Designing a minibinder against a Fis family regulator

A leucine on a strand of the target lies among polar side chains, offering a greasy foothold with hydrogen-bonding partners around it. The target is a Fis family transcriptional regulator from Alteromonadales, and the binder is a 65-residue miniprotein that meets it with two helices. Nothing here is measured in a laboratory: all structures and binding effects are computed predictions.

Target sequence: MKMSKICQRLNVKLLAVLAQINEDAKQYDGFTHISHTVQFDCFPSSLLVQCHFSESQQHKVAQDSHVEAKLQKQLHKLLSKKGIVLKNPKTNLNLTGPSEEQIIASPLDNYTQAT

Starting binder: SFLAQLRALAATRRDIRLNARNRLEKIRRSGSNDPAAIREVLREERDQLRANRRTLRRFLREVAQ

Here is the predicted structure of the unmutated complex.
């Protein structure tokens, strides 16, 4: 499917914000990278950002020390500077650990096998 | 391409479900089990899954032309 010019411009702004979120998250022990998905038909509420942690204990420590809330606030702030206002930032960003990584890695092939 | 777009739709569906699962788990761990918070998570998940299915249907219709 072809992205419109408006969606392309939104995507450029989004990727710039996510690059900054990735840099901000490097300060936290166990953080490795971010990933995201988005549906421009219902943007920005459809934006989902996963902040990946390499070990379960580091993921747990991050959850208990308000890292998720800090990253959610920063995402909201940076998107707002680009004119993109999240209704409820708590819905748009999660911390993801190794057990959640197994779930993410597993189901993709089931969808494509139906073709 | 056809397969690339199906893979993107599947990845989006997976992330919608993972996000909802993570939010429900946070409510469970907090101990509150607030029914309004749970309903909001499920409502938002349903709405996003509906959008994903609409995109899939639109894509399949375009391919069938």
């Amino acid at each position: 499917m072809k992205m419109s010019k408006i969606c392309q411009r939104l995507n450029v702004k989004l990727l710039a914000v996510l690059a900054q979120i990735n840099e901000d998250a490097k300060q936290y022990d166990g953080f490795t990278h971010i990933s995201h998905t988005v549906q421009f038909d219902c943007f920005p509420s459809s934006l989902l950002v996963q902040c990946h942690f390499s070990e379960s204990q580091q993921h747990k420590v991050a959850q208990d020390s308000h890292v998720e809330a800090k990253l959610q606030k920063q995402l909201h702030k940076l998107l707002s500077k680009k004119g993109i206002v999240l209704k409820n930032p708590k819905t748009n960003l999660n911390l993801t650990g190794p057990s959640e990584e197994q779930i993410i890695a597993s189901p993709l092939d089931n969808y494509t096998q139906a073709t | 391409s056809f397969l690339a777009q199906l893979r993107a739709l599947a990845a989006t569906r997976r992330d919608i479900r993972l996000n909802a699962r993570n939010r429900l788990e946070k409510i469970r761990r907090s101990g509150s089990n607030d029914p309004a918070a749970i309903r909001e998570v499920l409502r938002e998940e349903r709405d996003q899954l509906r959008a994903n299915r609409r995109t899939l249907r639109r894509f399949l219709r375009e391919v069938a032309q």

Each mutant is built on and compared with the template, the best design so far. Residues belong to the binder unless called the target's.

What does T12→H do on helix 1, where threonine rests against the target's Q39? The mutant scores far above the start and becomes the template. Histidine keeps that contact, hydrogen-bonds to the target's T37 and reaches its S46 and L48, the strand leucine. A polar ring probably suits this mixed surface by covering it and bonding at once.

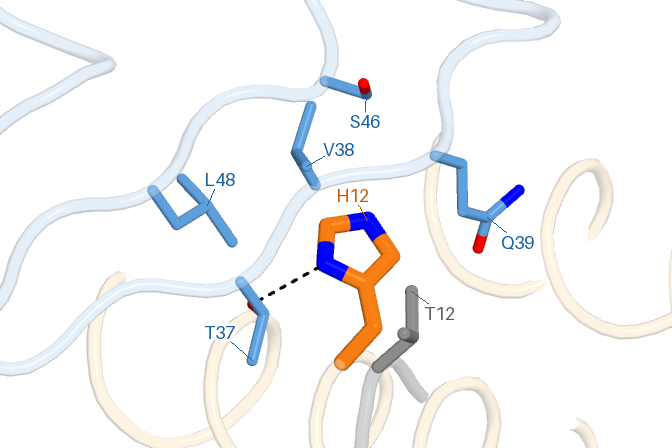
T12→H, with the old side chain gray, the new one orange, and target residues including T37, Q39, S46 and L48 blue. Dashes in these pictures mark polar contacts in a single prediction; the discussion ignores those that don't recur across predictions.

How does L9→F fare a turn away, where leucine now touches the target's Q39? It is predicted to be harmless, and the template stays. Phenylalanine meets the same glutamine, so its extra bulk seems to add little.

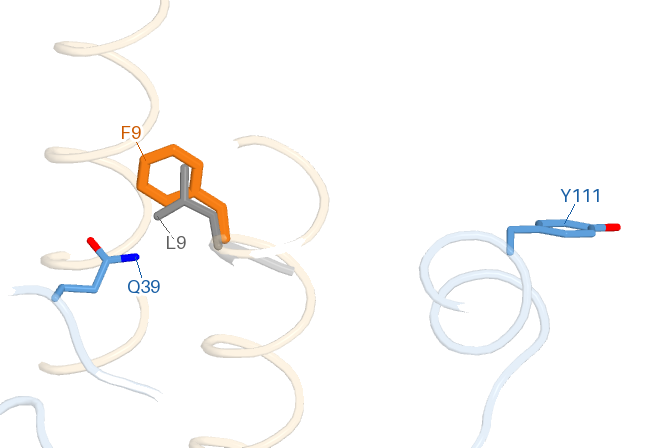
L9→F beside target Q39 and Y111.

What about D15→A/E44→D? On helix 1, D15 hydrogen-bonds to the target's T37 and touches its L48 and Q50, while E44 on helix 2 only grazes its T91. The pair is predicted to be helpful and is carried forward. The binder shifts: A15 lies against target T37, L48 and I103, N22 bonds to target N94 and T96, and D44 remains marginal. Removing a charge beside leucine may help, but neither edit is tested alone.

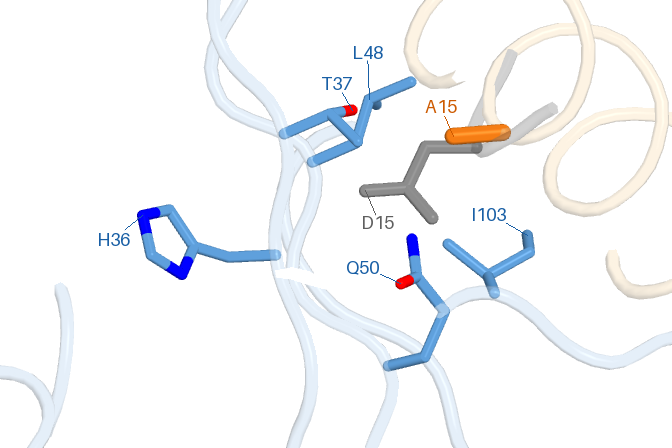
D15→A among target T37, L48, Q50 and I103.

Does R29→Y matter, farther along helix 1, where arginine skims the target's H59? The mutant scores level with the template and is set aside. Tyrosine hydrogen-bonds to target D64, a reminder that a new contact need not improve a design.

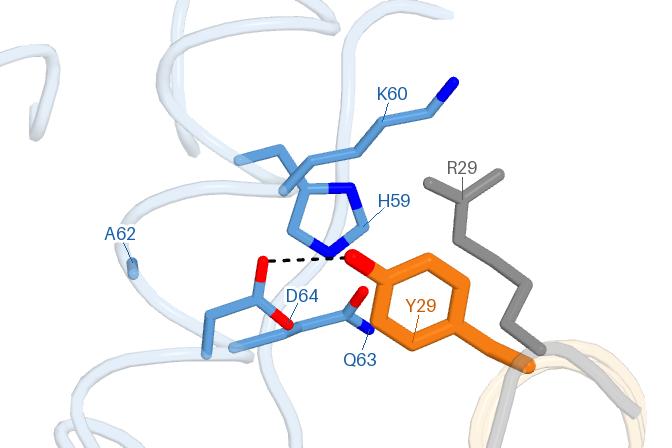
R29→Y near target H59, Q63 and D64.

What follows from Q48→R on helix 2, where glutamine scarcely reaches the target's L48? This mutant scores above the template and replaces it. The pose adjusts, and arginine hydrogen-bonds to the target's T91 and the backbone of its S45. Its length and multiple donors probably bridge a gap that glutamine cannot.

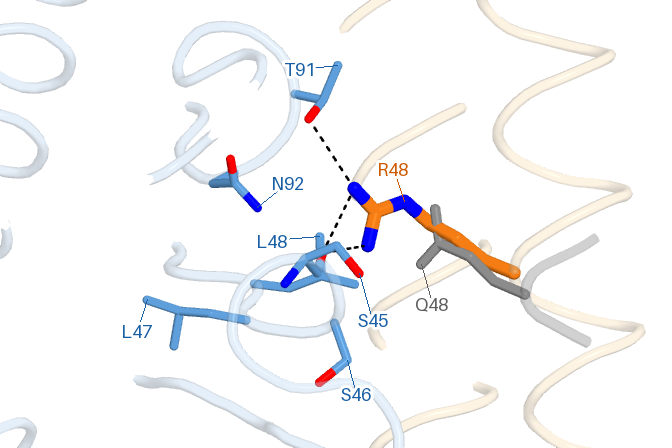
Q48→R with target S45, L48 and T91.

How does I16→M turn out, given that this helix 1 isoleucine leans on the target's L48? It is predicted to be harmful. Methionine still meets the leucine, though T55 no longer presses against target D41. A compact, branched side chain may seat the helix better than a flexible one.

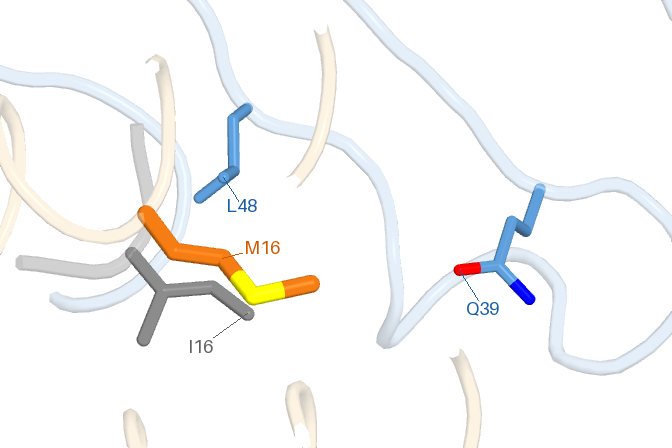
I16→M near target Q39 and L48.

What happens with H12→N, replacing the ring that bonds to target T37 and touches target Q39, S46 and L48? The mutant scores below the template. Asparagine keeps the hydrogen bond but loses the target's S46 and L48, suggesting that the bond alone is not enough.

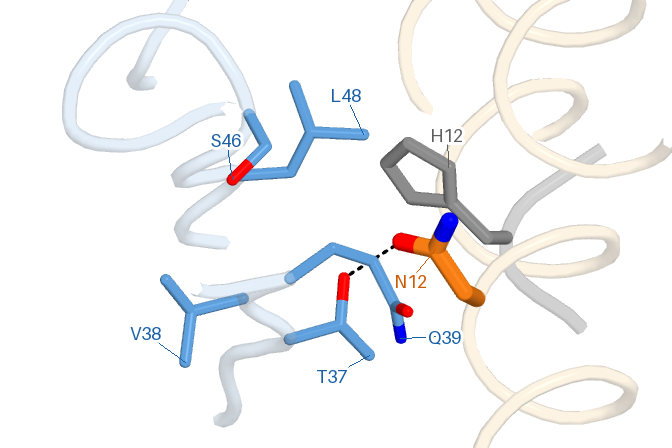
H12→N among target T37, Q39, S46 and L48.

And H12→L, which puts a nonpolar side chain in the same spot? It scores far below the template. Leucine retains only the contact with target Q39. Losing the hydrogen bond as well as the coverage may explain why it costs more than asparagine.

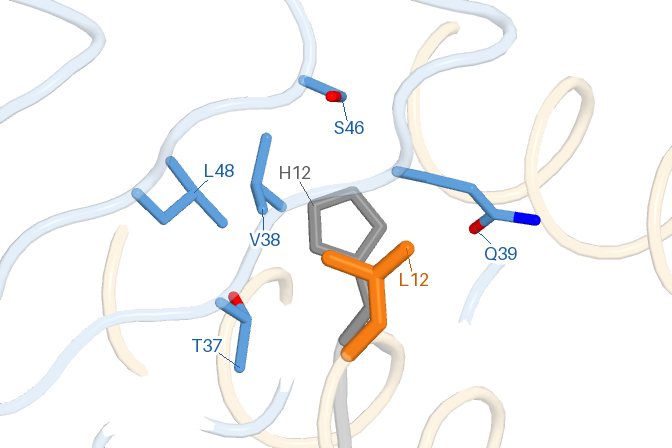
H12→L among target T37, Q39, S46 and L48.

What does H12→F do, exchanging that histidine for another aromatic ring? It is predicted to be very harmful, so H12 stays. Phenylalanine touches the target's T37 and Q39 but forms no hydrogen bond and misses its S46 and L48. Taken together, the variants suggest that this position needs both histidine's shape and its polarity.

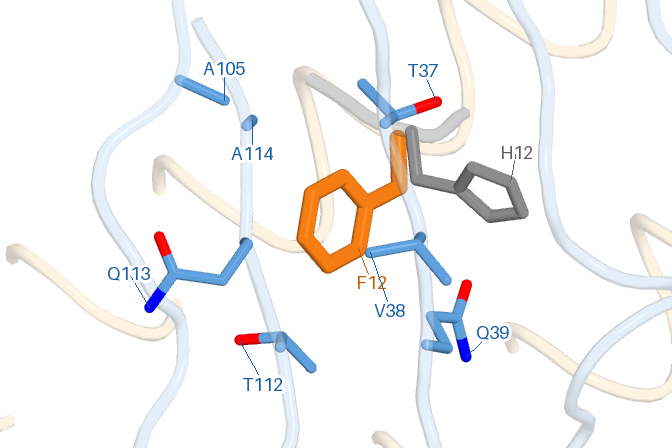
H12→F with target T37, V38 and Q39.

Does A51→E change anything on helix 2, where alanine brushes the target's Q39 and C42? The edit is predicted to be harmless and is not kept. Glutamate settles against target C42 but gains no salt bridge, which may be why little changes.

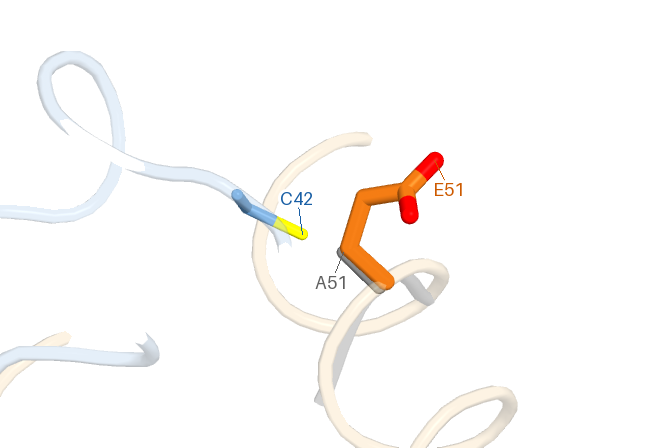
A51→E beside target C42.

What comes of R58→H, whose helix 2 arginine forms a salt bridge with the target's D41? The mutant scores about the same as the template, which stands. Histidine gives up the bridge and only grazes target M1, so this charge pair appears dispensable.

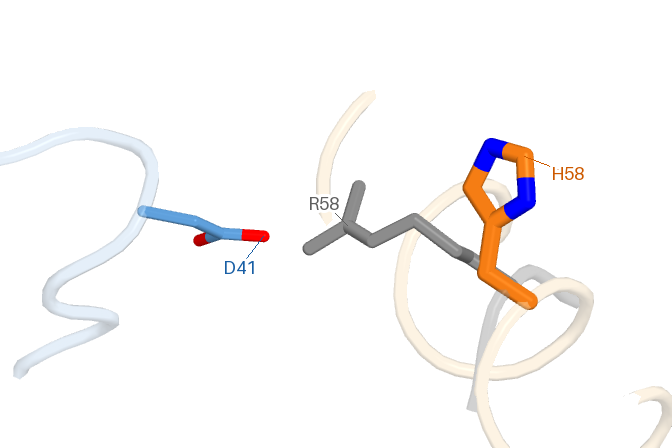
R58→H with target D41.

How about L9→I/N52→Q, where L9 touches the target's Q39 and N52 hydrogen-bonds to it from helix 2? Together they are predicted to be harmless, and neither is adopted. I9 hardly reaches that glutamine and Q52 has no lasting partner, suggesting that the original contacts contribute little.

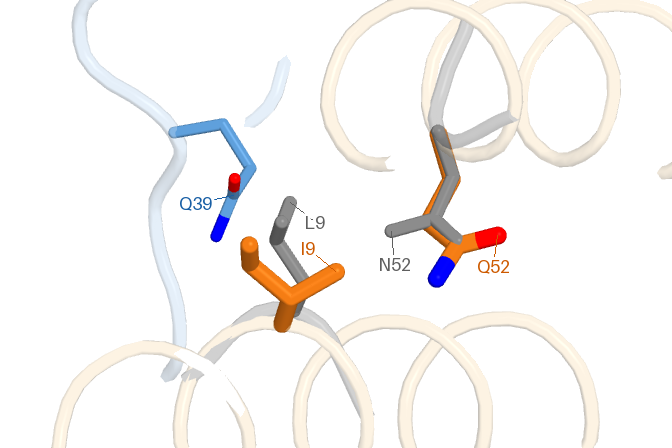
L9→I/N52→Q around target Q39.

What does K26→Y do on helix 1, where lysine lies along the target's Q63 and forms a salt bridge with its E68? It scores far below the template. Tyrosine makes only glancing contact with that glutamate, the binder moves, and H12 and I16 both lose target L48. The charge pair probably helps hold the whole helix in register.

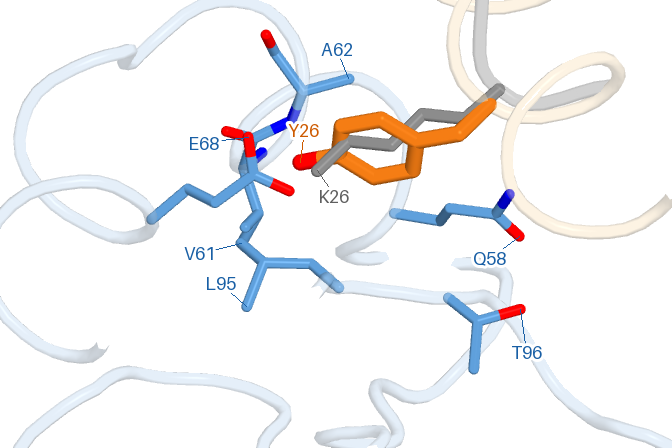
K26→Y, with the old binder overlaid on the new pose, near target E68, L95 and T96.

What does L9→F do in the current template, with leucine still against the target's Q39? Again the result is about level, and L9 stays. The ring keeps the same partner, consistent with a position that tolerates different hydrophobic shapes.

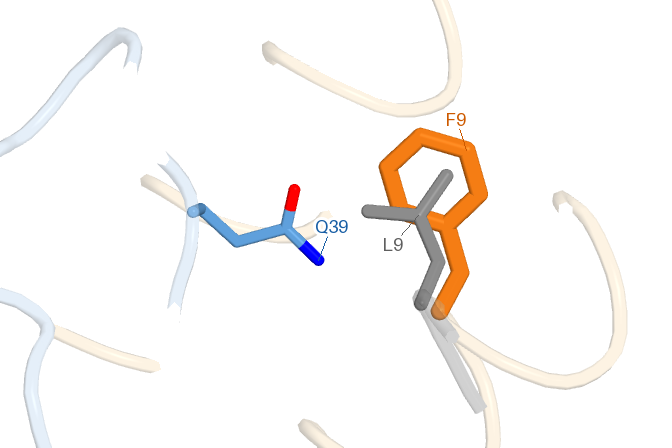
L9→F beside target Q39.

Where does I16→F/T55→H land? I16 contacts the target's L48, while T55 on helix 2 hydrogen-bonds to its Q39 and D41. The pair is predicted to be very harmful. In a shifted pose, F16 touches target S46 and L48 while H12 loses both, and H55 keeps only target D41. The phenyl ring may crowd H12 out, though the blame cannot be assigned to either edit alone.

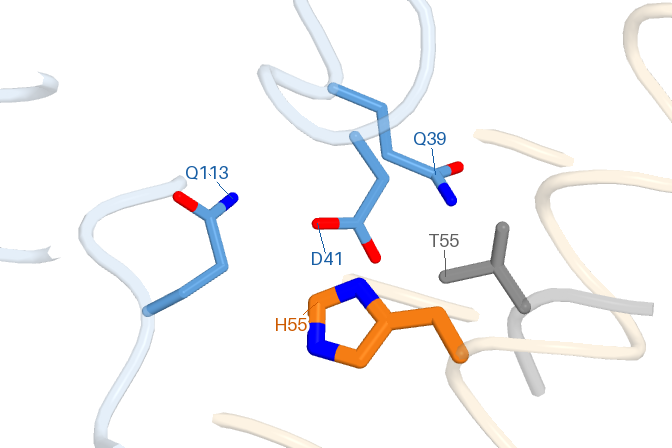
T55→H near target Q39, D41 and Q113.

What is the effect of R23→K/E25→R on helix 1, where R23 rests on the target's T91 and E25 brushes its Q63? This mutant scores below the template. K23 only skims the target, R25 finds no stable partner, and as the binder shifts, N19 loses its bond to the backbone of target T91. Loosening that patch is a plausible cause, but the edits are not separated.

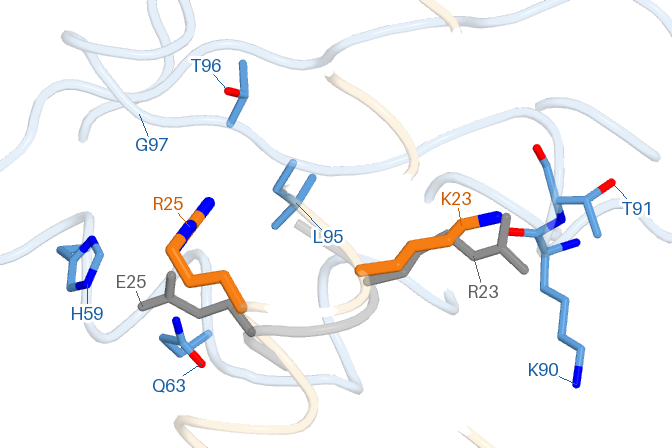
R23→K/E25→R with target Q63, K90 and T91.

How does N19→F fare, when this helix 1 asparagine touches the target's L48 and hydrogen-bonds to its N94 and T91 backbone? It scores far below the template. Phenylalanine spreads over a broad patch, including target L48, V49, N94 and I103, but the pose moves and I16 loses target L48. Added surface apparently cannot replace well-placed hydrogen bonds.

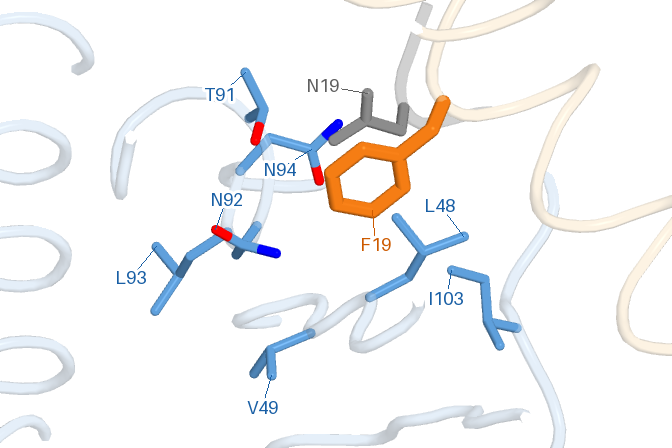
N19→F among target L48, T91, N94 and I103.

What about the charge reversal R29→D, now that arginine bonds to the backbone of the target's K60 and forms a salt bridge with its D64? It is predicted to be harmless, and the template is unchanged. Aspartate holds no steady contact, and the contacts alone do not explain why the loss costs so little.

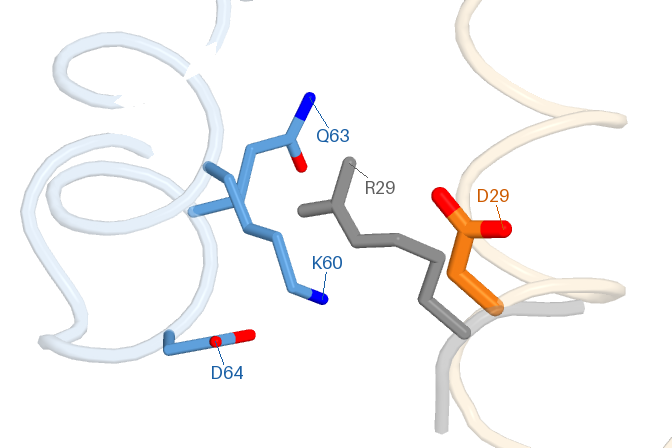
R29→D near target K60, Q63 and D64.

The best design overall carries T12→H/D15→A/E44→D/Q48→R. It scores far above the start, and its interface is predicted with confidence.

Final binder: SFLAQLRALAAHRRAIRLNARNRLEKIRRSGSNDPAAIREVLRDERDRLRANRRTLRRFLREVAQ

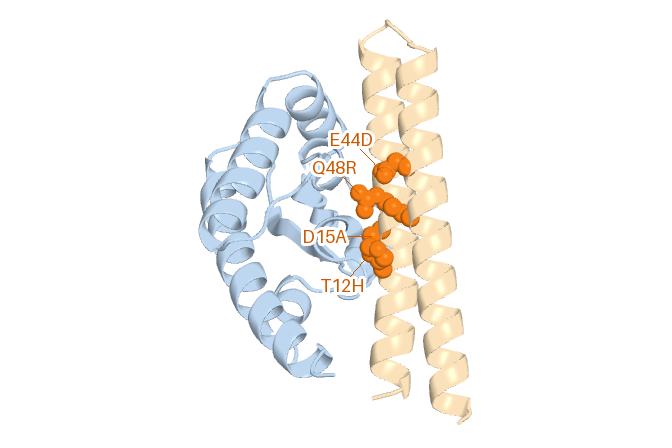
The final complex, with the target pale blue, the binder pale orange and side chains that differ from the start as orange spheres.

The predictions favor a binder whose first helix surrounds the target's L48 while bonding to its polar neighbors. That means histidine at 12 to reach target T37, compact isoleucine at 16, and asparagine at 19 for target T91 and N94. They also favor lysine at 26 opposite target E68 and, from helix 2, arginine at 48 reaching target S45 and T91. Alanine at 15 with aspartate at 44 is supported only as a pair, as is keeping R23 with E25.

Positions 9, 29, 51, 52 and 58 tolerate the edits tried, even where a salt bridge disappears. The changes to avoid, by these predictions, are nonpolar or smaller residues at 12, methionine at 16, and aromatic rings at 19, 26 and possibly 16, where the mutants show the binder displaced and contacts with the target's L48 lost.